# Mutating a nanobody against a bacterial DUF7336 domain-containing protein

Target, the DUF7336 domain-containing protein: MKYVYLLQHSYEYEYKGEIFDEIKIIGVFATKENAEKVIDKYNSLPGFKDHPLECFHIDKFEVDNISSWDEGFLKWEDAY

Starting nanobody binder, numbered sequentially along the chain: EVQLVESGGGLVQAGGSLRLSCVASGIKIRYSKMAWYRQPPGNERDWVATIKNRKPEYADSVKGRFTVSRDNAKNTLYLQMNSLEPEDTATYYCWDGLDEIWGQGTLVTVSS

Predicted complex (target, then binder):
């Protein structure tokens, strides 16, 4: 089994009373260690340095594995 | 040694509260998707709550009663359980989704 590690940074913000997510995909890595090294570099950059470290998050994925949406999705109008 | 150790389980009366802790050793949980699962006696292991990037999610059966949180300085995951019901009786497990590690579990028994 081959695995990859997805590194993202995300946080919630409010605009005109509504909550939104700001999401950035930083990269895909062969090891957790390589993803963590990138966090140390990115945490010094503008924007990233202004948010808590836990806004960085790492997810593990199996290569060539279908993980979701295997039956499709419903359009909003089709759900009614 | 890498491990997750749950504590805080016990016997409590219906309507009571408990706080579970999961202390991680040998790994840091800061960047991980962390979760709580439970296994009622004679039943399958059920998802309870997840926290990733300070964003909690809850199973419908516990929403509004349970709160998951993380203290990254103490490398500890918490589950605050309020308004406990007999149906909440289970062994509660901590799960680190990134490192794919289970804790040993802590038993919660809710009496009527």
């Amino acid at each position: 089994m081959k695995y990859v590690y997805l590194l993202q940074h995300s946080y919630e913000y409010e605009y005109k009373g509504e909550i939104f997510d700001e999401i950035k995909i930083i990269g895909v890595f062969a090891t957790k260690e390589n993803a963590e090294k990138v966090i140390d570099k990115y945490n010094s950059l503008p924007g990233f340095k202004d948010h808590p470290l836990e806004c960085f998050h790492i997810d593990k994925f199996e290569v060539d594995n279908i993980s979701s949406w295997d039956e499709g999705f419903l359009k909003w109008e089709d759900a009614y | 040694e890498v491990q997750l150790v749950e504590s805080g389980g016990g016997l409590v009366q219906a309507g009571g509260s408990l706080r579970l802790s999961c202390v991680a050793s040998g790994i840091k949980i800061r960047y991980s998707k962390m979760a709580w699962y439970r296994q009622p006696p004679g039943n399958e292991r059920d998802w309870v709550a997840t926290i990733k990037n300070r964003k909690p999610e809850y199973a419908d059966s516990v929403k509004g009663r349970f709160t998951v949180s993380r203290d990254n300085a103490k490398n500890t995951l918490y589950l605050q359980m309020n308004s406990l019901e007999p149906e909440d009786t289970a062994t509660y497990y901590c799960w680190d989704g990134l490192d794919e590690i289970w804790g040993q579990g802590t038993l919660v028994t809710v009496s009527s």

All structures here came from a model, and the effects on binding were predicted from them rather than measured.

## Step 1: R54N/L98G

After R54N/L98G, predicted binding was worse than that of the starting design, which remained the baseline. In the binder's CDR2, R54 had formed a salt bridge with target E54, while L98 in CDR3 had rested against target Y5, K32, I58 and D59. The mutations removed a charge and a hydrophobic side chain together, and no reliable pose emerged to separate their effects.

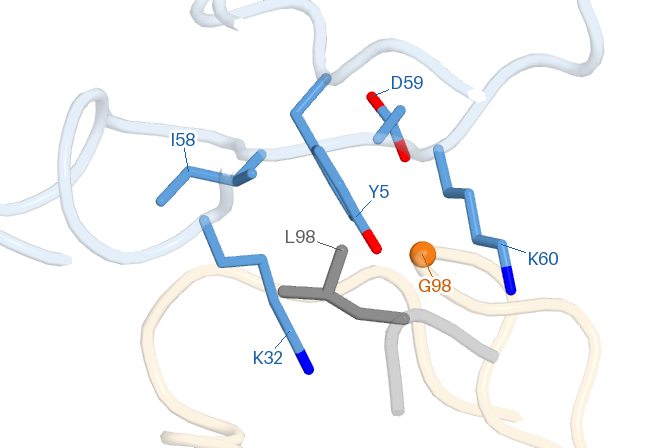
L98G near target Y5, K32, I58, D59 and K60, with the old side chain in gray, the new residue in orange and the target in blue. The close-ups each come from a single predicted structure, whose polar contacts are dashed; some don't hold up in repeat predictions, and the text doesn't count them.

## Step 2: L98A/E100M

The computed binding call for L98A/E100M was a large loss. Alanine shortened binder L98, and methionine removed the charge that had paired CDR3's E100 with target K60. Either could have mattered, but the pose was too uncertain to tell.

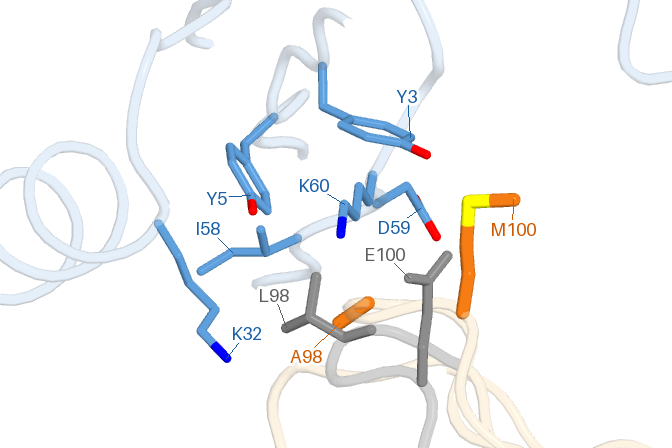
L98A/E100M near target Y3, Y5, K32, I58, D59 and K60.

## Step 3: K52R/N53A

Under K52R/N53A, predicted binding improved, and this became the baseline. In CDR2, arginine kept lysine's contact with target H57 and its salt bridge to D59. Binder N53 had hydrogen-bonded to target S10 and leaned on C55 and H57, whereas alanine only grazed E54, C55 and H57. Those hydrogen bonds thus seemed dispensable, though the contacts did not explain the gain.

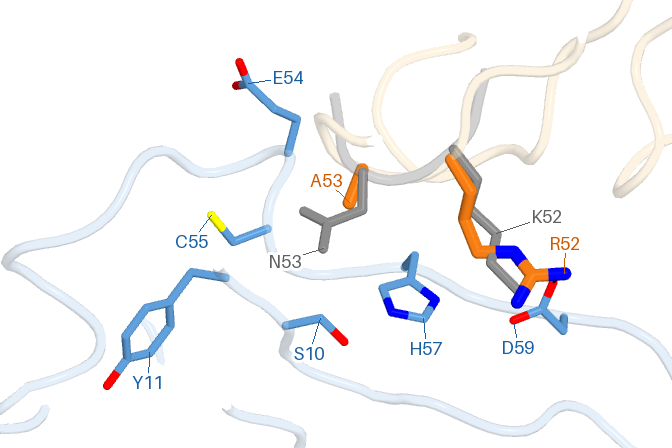
K52R/N53A near target S10, E54, C55, H57 and D59.

## Step 4: Y31D/L98Y

With Y31D/L98Y, modelled binding was far worse than the baseline's. Y31, in the binder's CDR1, had lain against target I39, F56 and I58, with a backbone-to-backbone hydrogen bond to I58. No trustworthy pose was found. A charge beside that hydrophobic patch and a bulky ring at binder position 98 were both plausible causes.

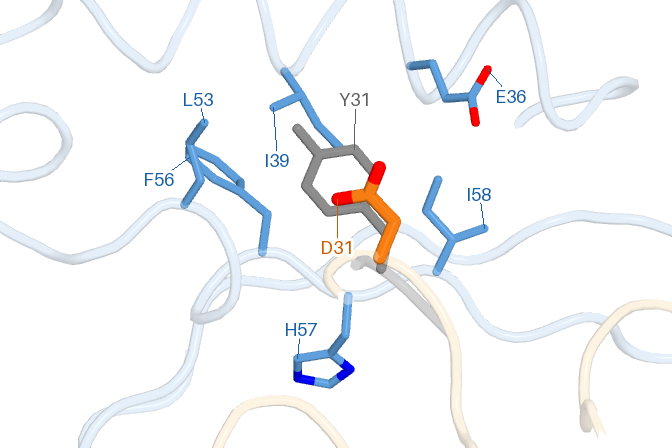
Y31D laid onto the earlier design's pose, near target I39, L53, F56 and I58.

## Step 5: L98S

For L98S, the prediction was a loss of binding. Serine traded leucine's packing for hydrogen bonds to target D59 and the backbones of I58 and K60. Binder E100 lost its salt bridge to target K60, while binder K55 gained one to target E12. The new polar contacts apparently could not replace a hydrophobic fit.

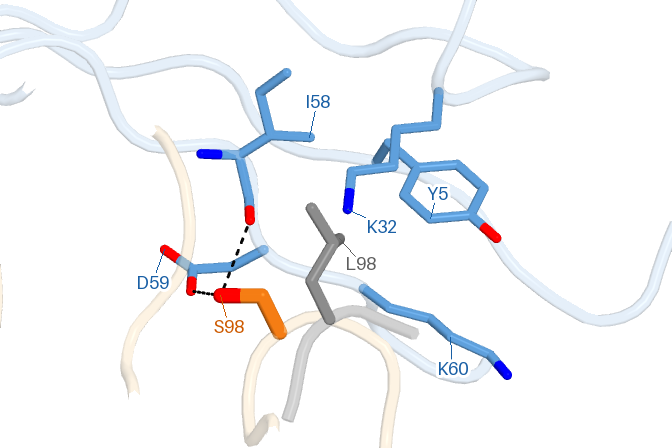
L98S near target Y5, K32, I58, D59 and K60.

## Step 6: Y31W

Y31W was predicted to impair binding. Tryptophan kept tyrosine's contacts and also reached target E36, but binder R30 lost touch with target E54. The larger ring may have nudged CDR1 out of its preferred position.

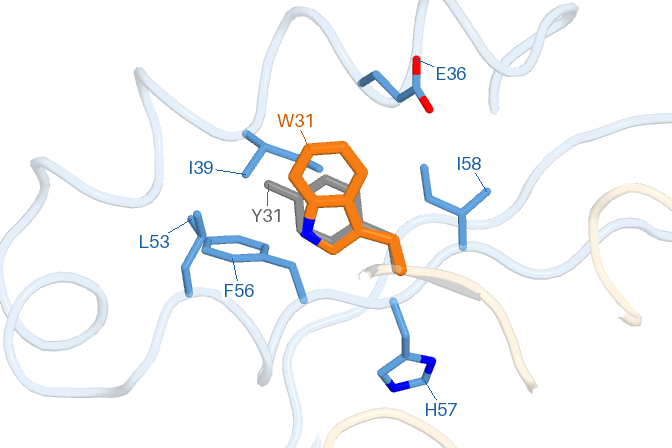
Y31W near target E36, I39, F56 and I58.

## Step 7: A53L/L98F

After A53L/L98F, expected binding fell far below the baseline's. The binder docked differently: its new leucine met target S10, Y11, E12, D21 and I23, and the phenylalanine left the L98 site for target L53 and E54. The added bulk probably did not fit the original arrangement.

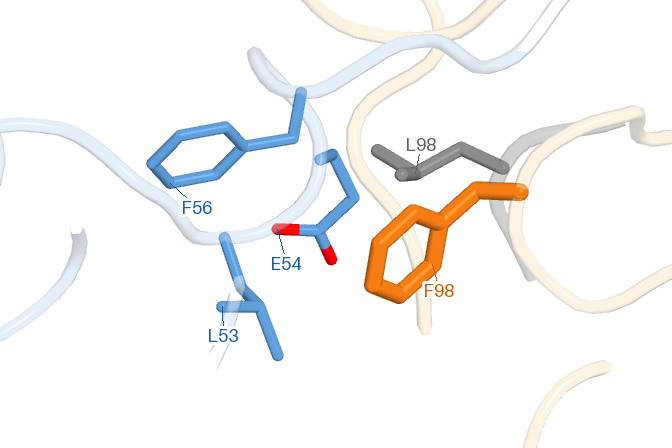
L98F near target L53, E54 and F56, with the old binder laid onto the new pose.

## Step 8: Y31P

The computed call for Y31P was a large loss of binding. Proline only brushed target I58, giving up both the aromatic packing and the backbone hydrogen bond, and binder R52 left target H57. With a constrained backbone and no amide hydrogen, proline was probably ill suited to pairing with a target strand.

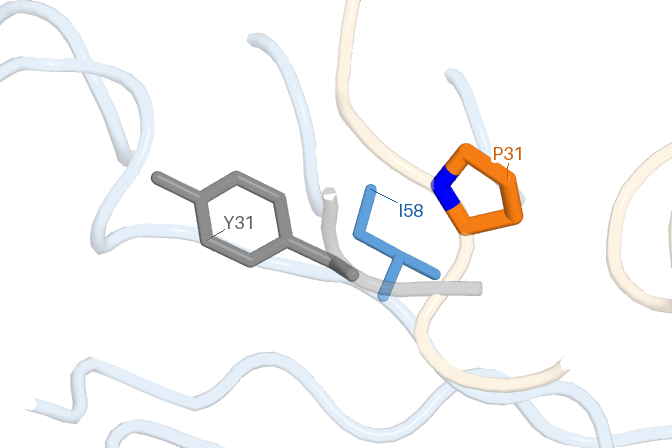
Y31P near target I58, with the old binder laid onto the new pose.

## Step 9: R30I

Under R30I, modelled binding improved, and the mutation joined the baseline. Like arginine, isoleucine packed against the target's helical L53 and E54. Arginine had made no salt bridge there, so a compact hydrophobic side chain probably covered target L53 without the cost of shielding a charge from water.

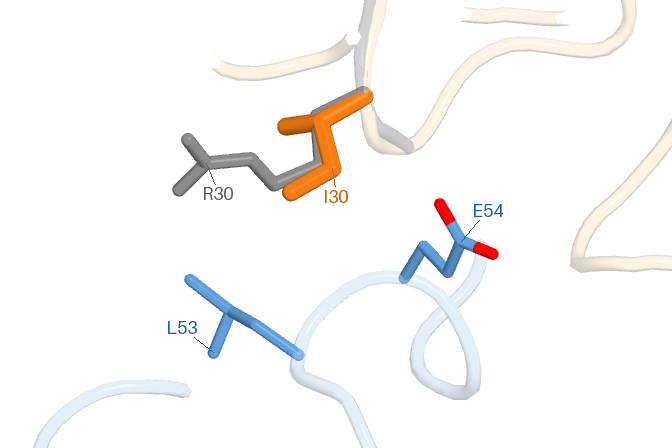
R30I near target L53 and E54.

## Step 10: A53V

With A53V, predicted binding was on par with the baseline's, so alanine stayed. Valine turned light touches on target C55 and H57 into firmer packing, but binder R52 stopped packing against target D59. The two effects may have cancelled.

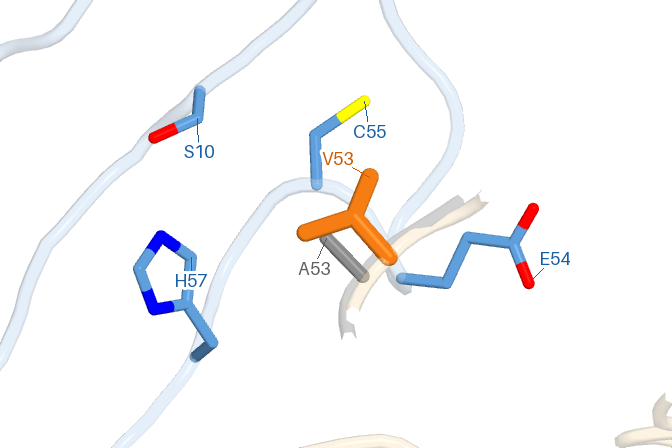
A53V near target S10, E54, C55 and H57.

## Step 11: Y31R

For Y31R, the predicted result was a large loss of binding. Arginine retained target I39, I58 and the backbone hydrogen bond, but lost tyrosine's contacts with E36, L53 and F56. A flexible, charged chain seemed a poor substitute for a flat ring on this mostly hydrophobic surface.

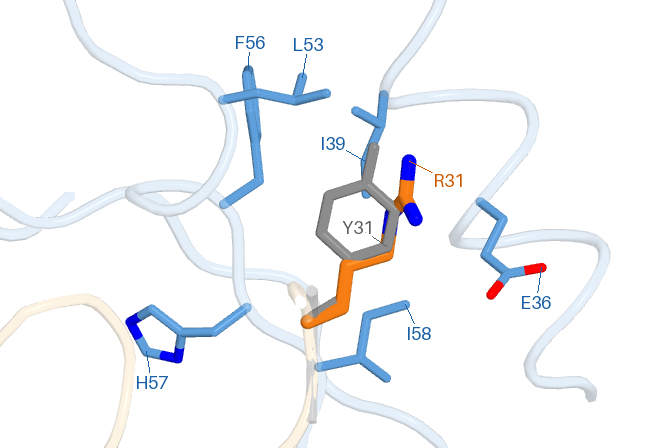
Y31R near target E36, I39, L53, F56 and I58.

## Step 12: R54L

R54L left computed binding about the same and was not kept. Leucine gave up the salt bridge to target E54 but still lay against that residue and reached P52 in a target loop. Either the ion pair was worth little or the packing made up for it.

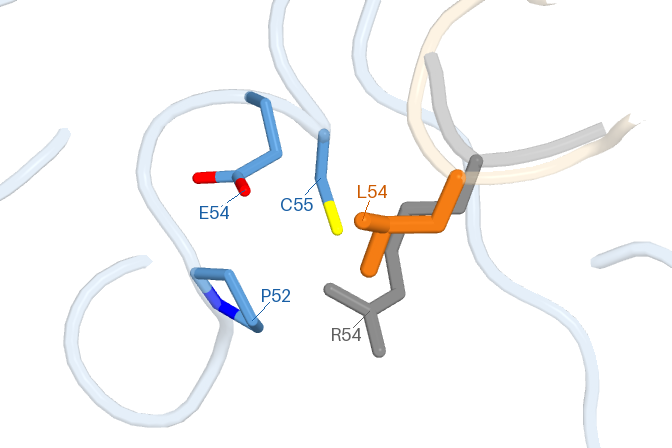
R54L near target P52, E54 and C55.

## Step 13: Y31F/R52K

After Y31F/R52K, expected binding matched the baseline's, and neither mutation was adopted. Phenylalanine kept all of tyrosine's contacts except target E36. Lysine retained target H57 and the D59 salt bridge, with less packing on D59. The ring at binder position 31 appeared to matter more than its hydroxyl.

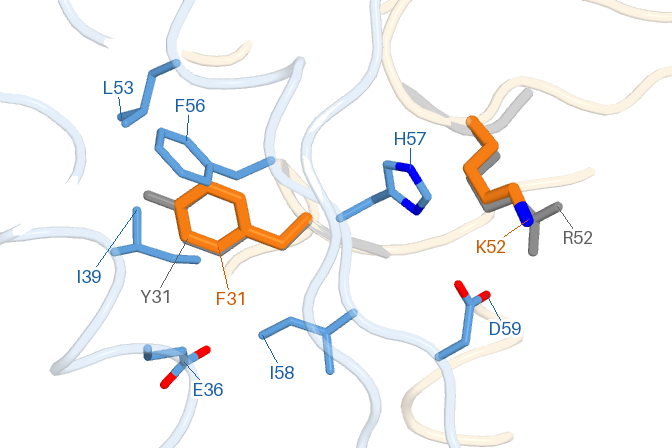
Y31F/R52K near target I39, L53, F56, H57, I58 and D59.

## Step 14: R52S/D99T

The modelled call for R52S/D99T was a large loss of binding. Serine made no lasting contact where arginine had held target H57 and D59. In CDR3, threonine barely reached target K32, aspartate's former salt-bridge partner. Binder R54 and K55 also lost their bridges to target E54 and D21, although binder A53 settled against target H57. The damage could not be assigned to one mutation.

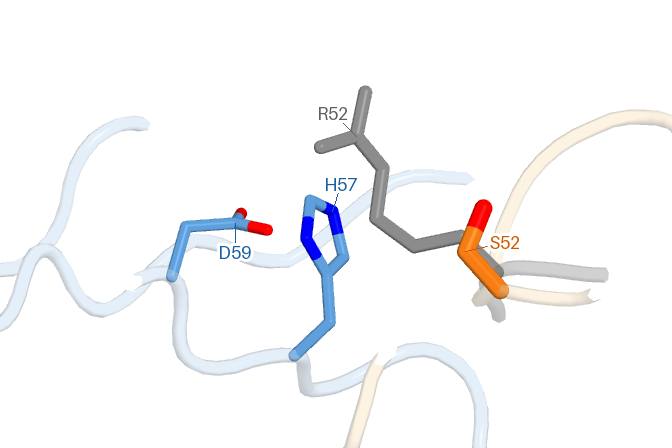
R52S near target H57 and D59.

## Step 15: Y31F/L98M

Under Y31F/L98M, predicted binding was impaired. Phenylalanine again lost only target E36, while methionine kept target Y5, K32 and I58 but missed D59. Since Y31F had been tolerated in step 13, the loss of leucine's branched shape was the likelier cause, though neither mutation was tested alone.

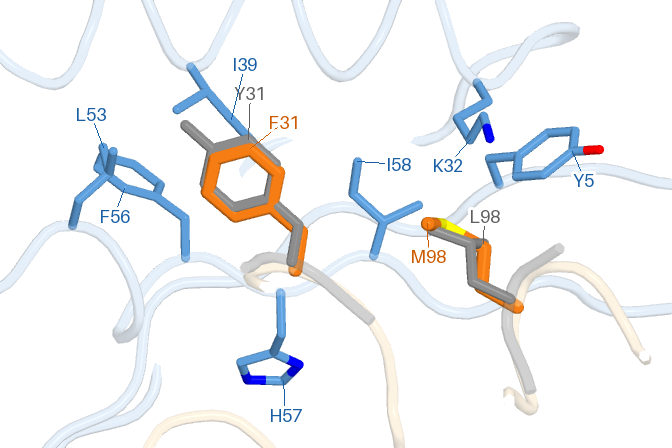
Y31F/L98M near target Y5, K32, I39, L53, F56 and I58.

## Step 16: L98F

With L98F alone, computed binding was far worse than the baseline's. The ring met target Y5, K32 and I58 but not D59, and its backbone hydrogen-bonded to target K60. Binder A53 also gained contact with target H57. These modest shifts hardly explained so large a drop, but the site seemed to need leucine's shape as well as its hydrophobicity.

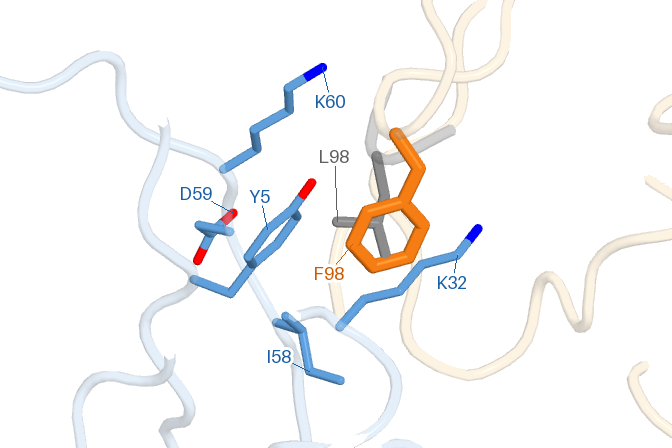
L98F near target Y5, K32, I58, D59 and K60.

## Step 17: I27V/R52Q

For I27V/R52Q, the prediction was a gain in binding, and both were carried forward. In CDR1, valine lightly touched target K32, where isoleucine had made no stable contact. Glutamine replaced the salt bridge with hydrogen bonds to target H57 and D59 and still packed on H57. A positive charge at binder position 52 thus appeared unnecessary, though neither mutation could take sole credit.

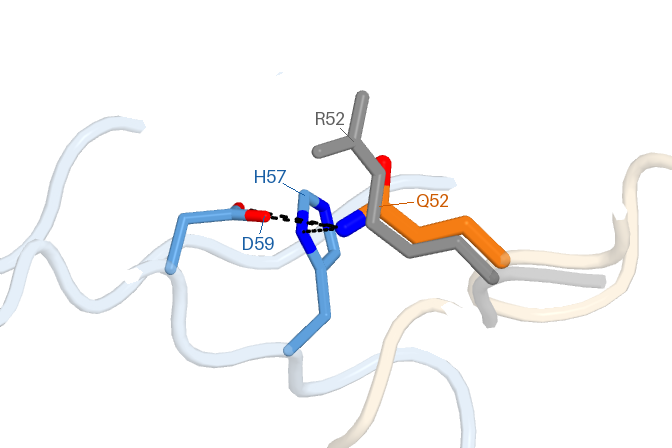
R52Q near target H57 and D59.

## Step 18: Y31L/E100D

Y31L/E100D was predicted to impair binding severely. Leucine kept target I39, F56 and the backbone hydrogen bond, but no longer packed on E36, L53 or I58. Aspartate, one carbon shorter than glutamate, lost the salt bridge to target K60. Both residues probably lacked the necessary reach.

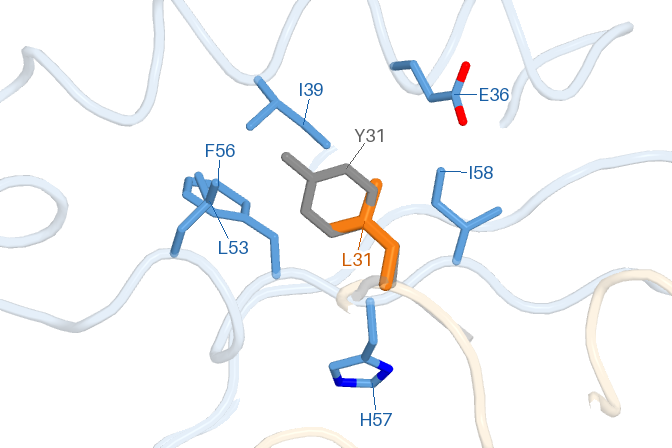
Y31L near target E36, I39, L53, F56 and I58.

## The resulting design

The best design came from step 17 and differed from the start by I27V/R30I/K52Q/N53A. Its predicted binding was far better than the starting design's, and its interface was modelled with confidence.

Final nanobody: EVQLVESGGGLVQAGGSLRLSCVASGVKIIYSKMAWYRQPPGNERDWVATIQARKPEYADSVKGRFTVSRDNAKNTLYLQMNSLEPEDTATYYCWDGLDEIWGQGTLVTVSS

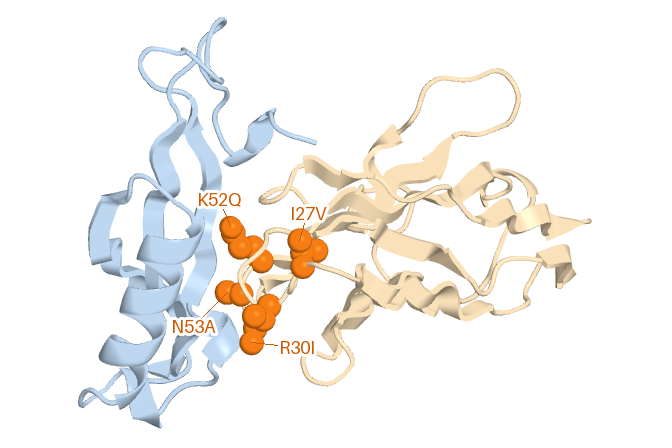
The whole final complex, with the target in pale blue, the binder in pale orange and the side chains that differ from the start as orange spheres.

## What this target wants from a binder

The predictions favored two hydrophobic anchors around target I58. One was binder Y31, covering target I39, L53 and F56 and pairing with the I58 backbone; only phenylalanine appeared to substitute for it. The other was binder L98, against target Y5, K32, I58 and D59, where every variant carrying a replacement fared worse. Beside Y31, isoleucine suited binder position 30 better than arginine.

In CDR2, they favored a polar side chain at position 52 long enough to reach target H57 and D59, and a small residue at 53. Position 54 accepted arginine or leucine. The final model also paired binder K55 with target D21, and the framework's R70 and N72 with target E54, but these residues were never mutated. Binder D99 and E100, bridging to target K32 and K60, looked worth keeping, although they were changed only alongside other mutations.

The choices to avoid, by these predictions, were proline, charge or tryptophan at binder position 31, and a small polar residue or an aromatic ring at 98.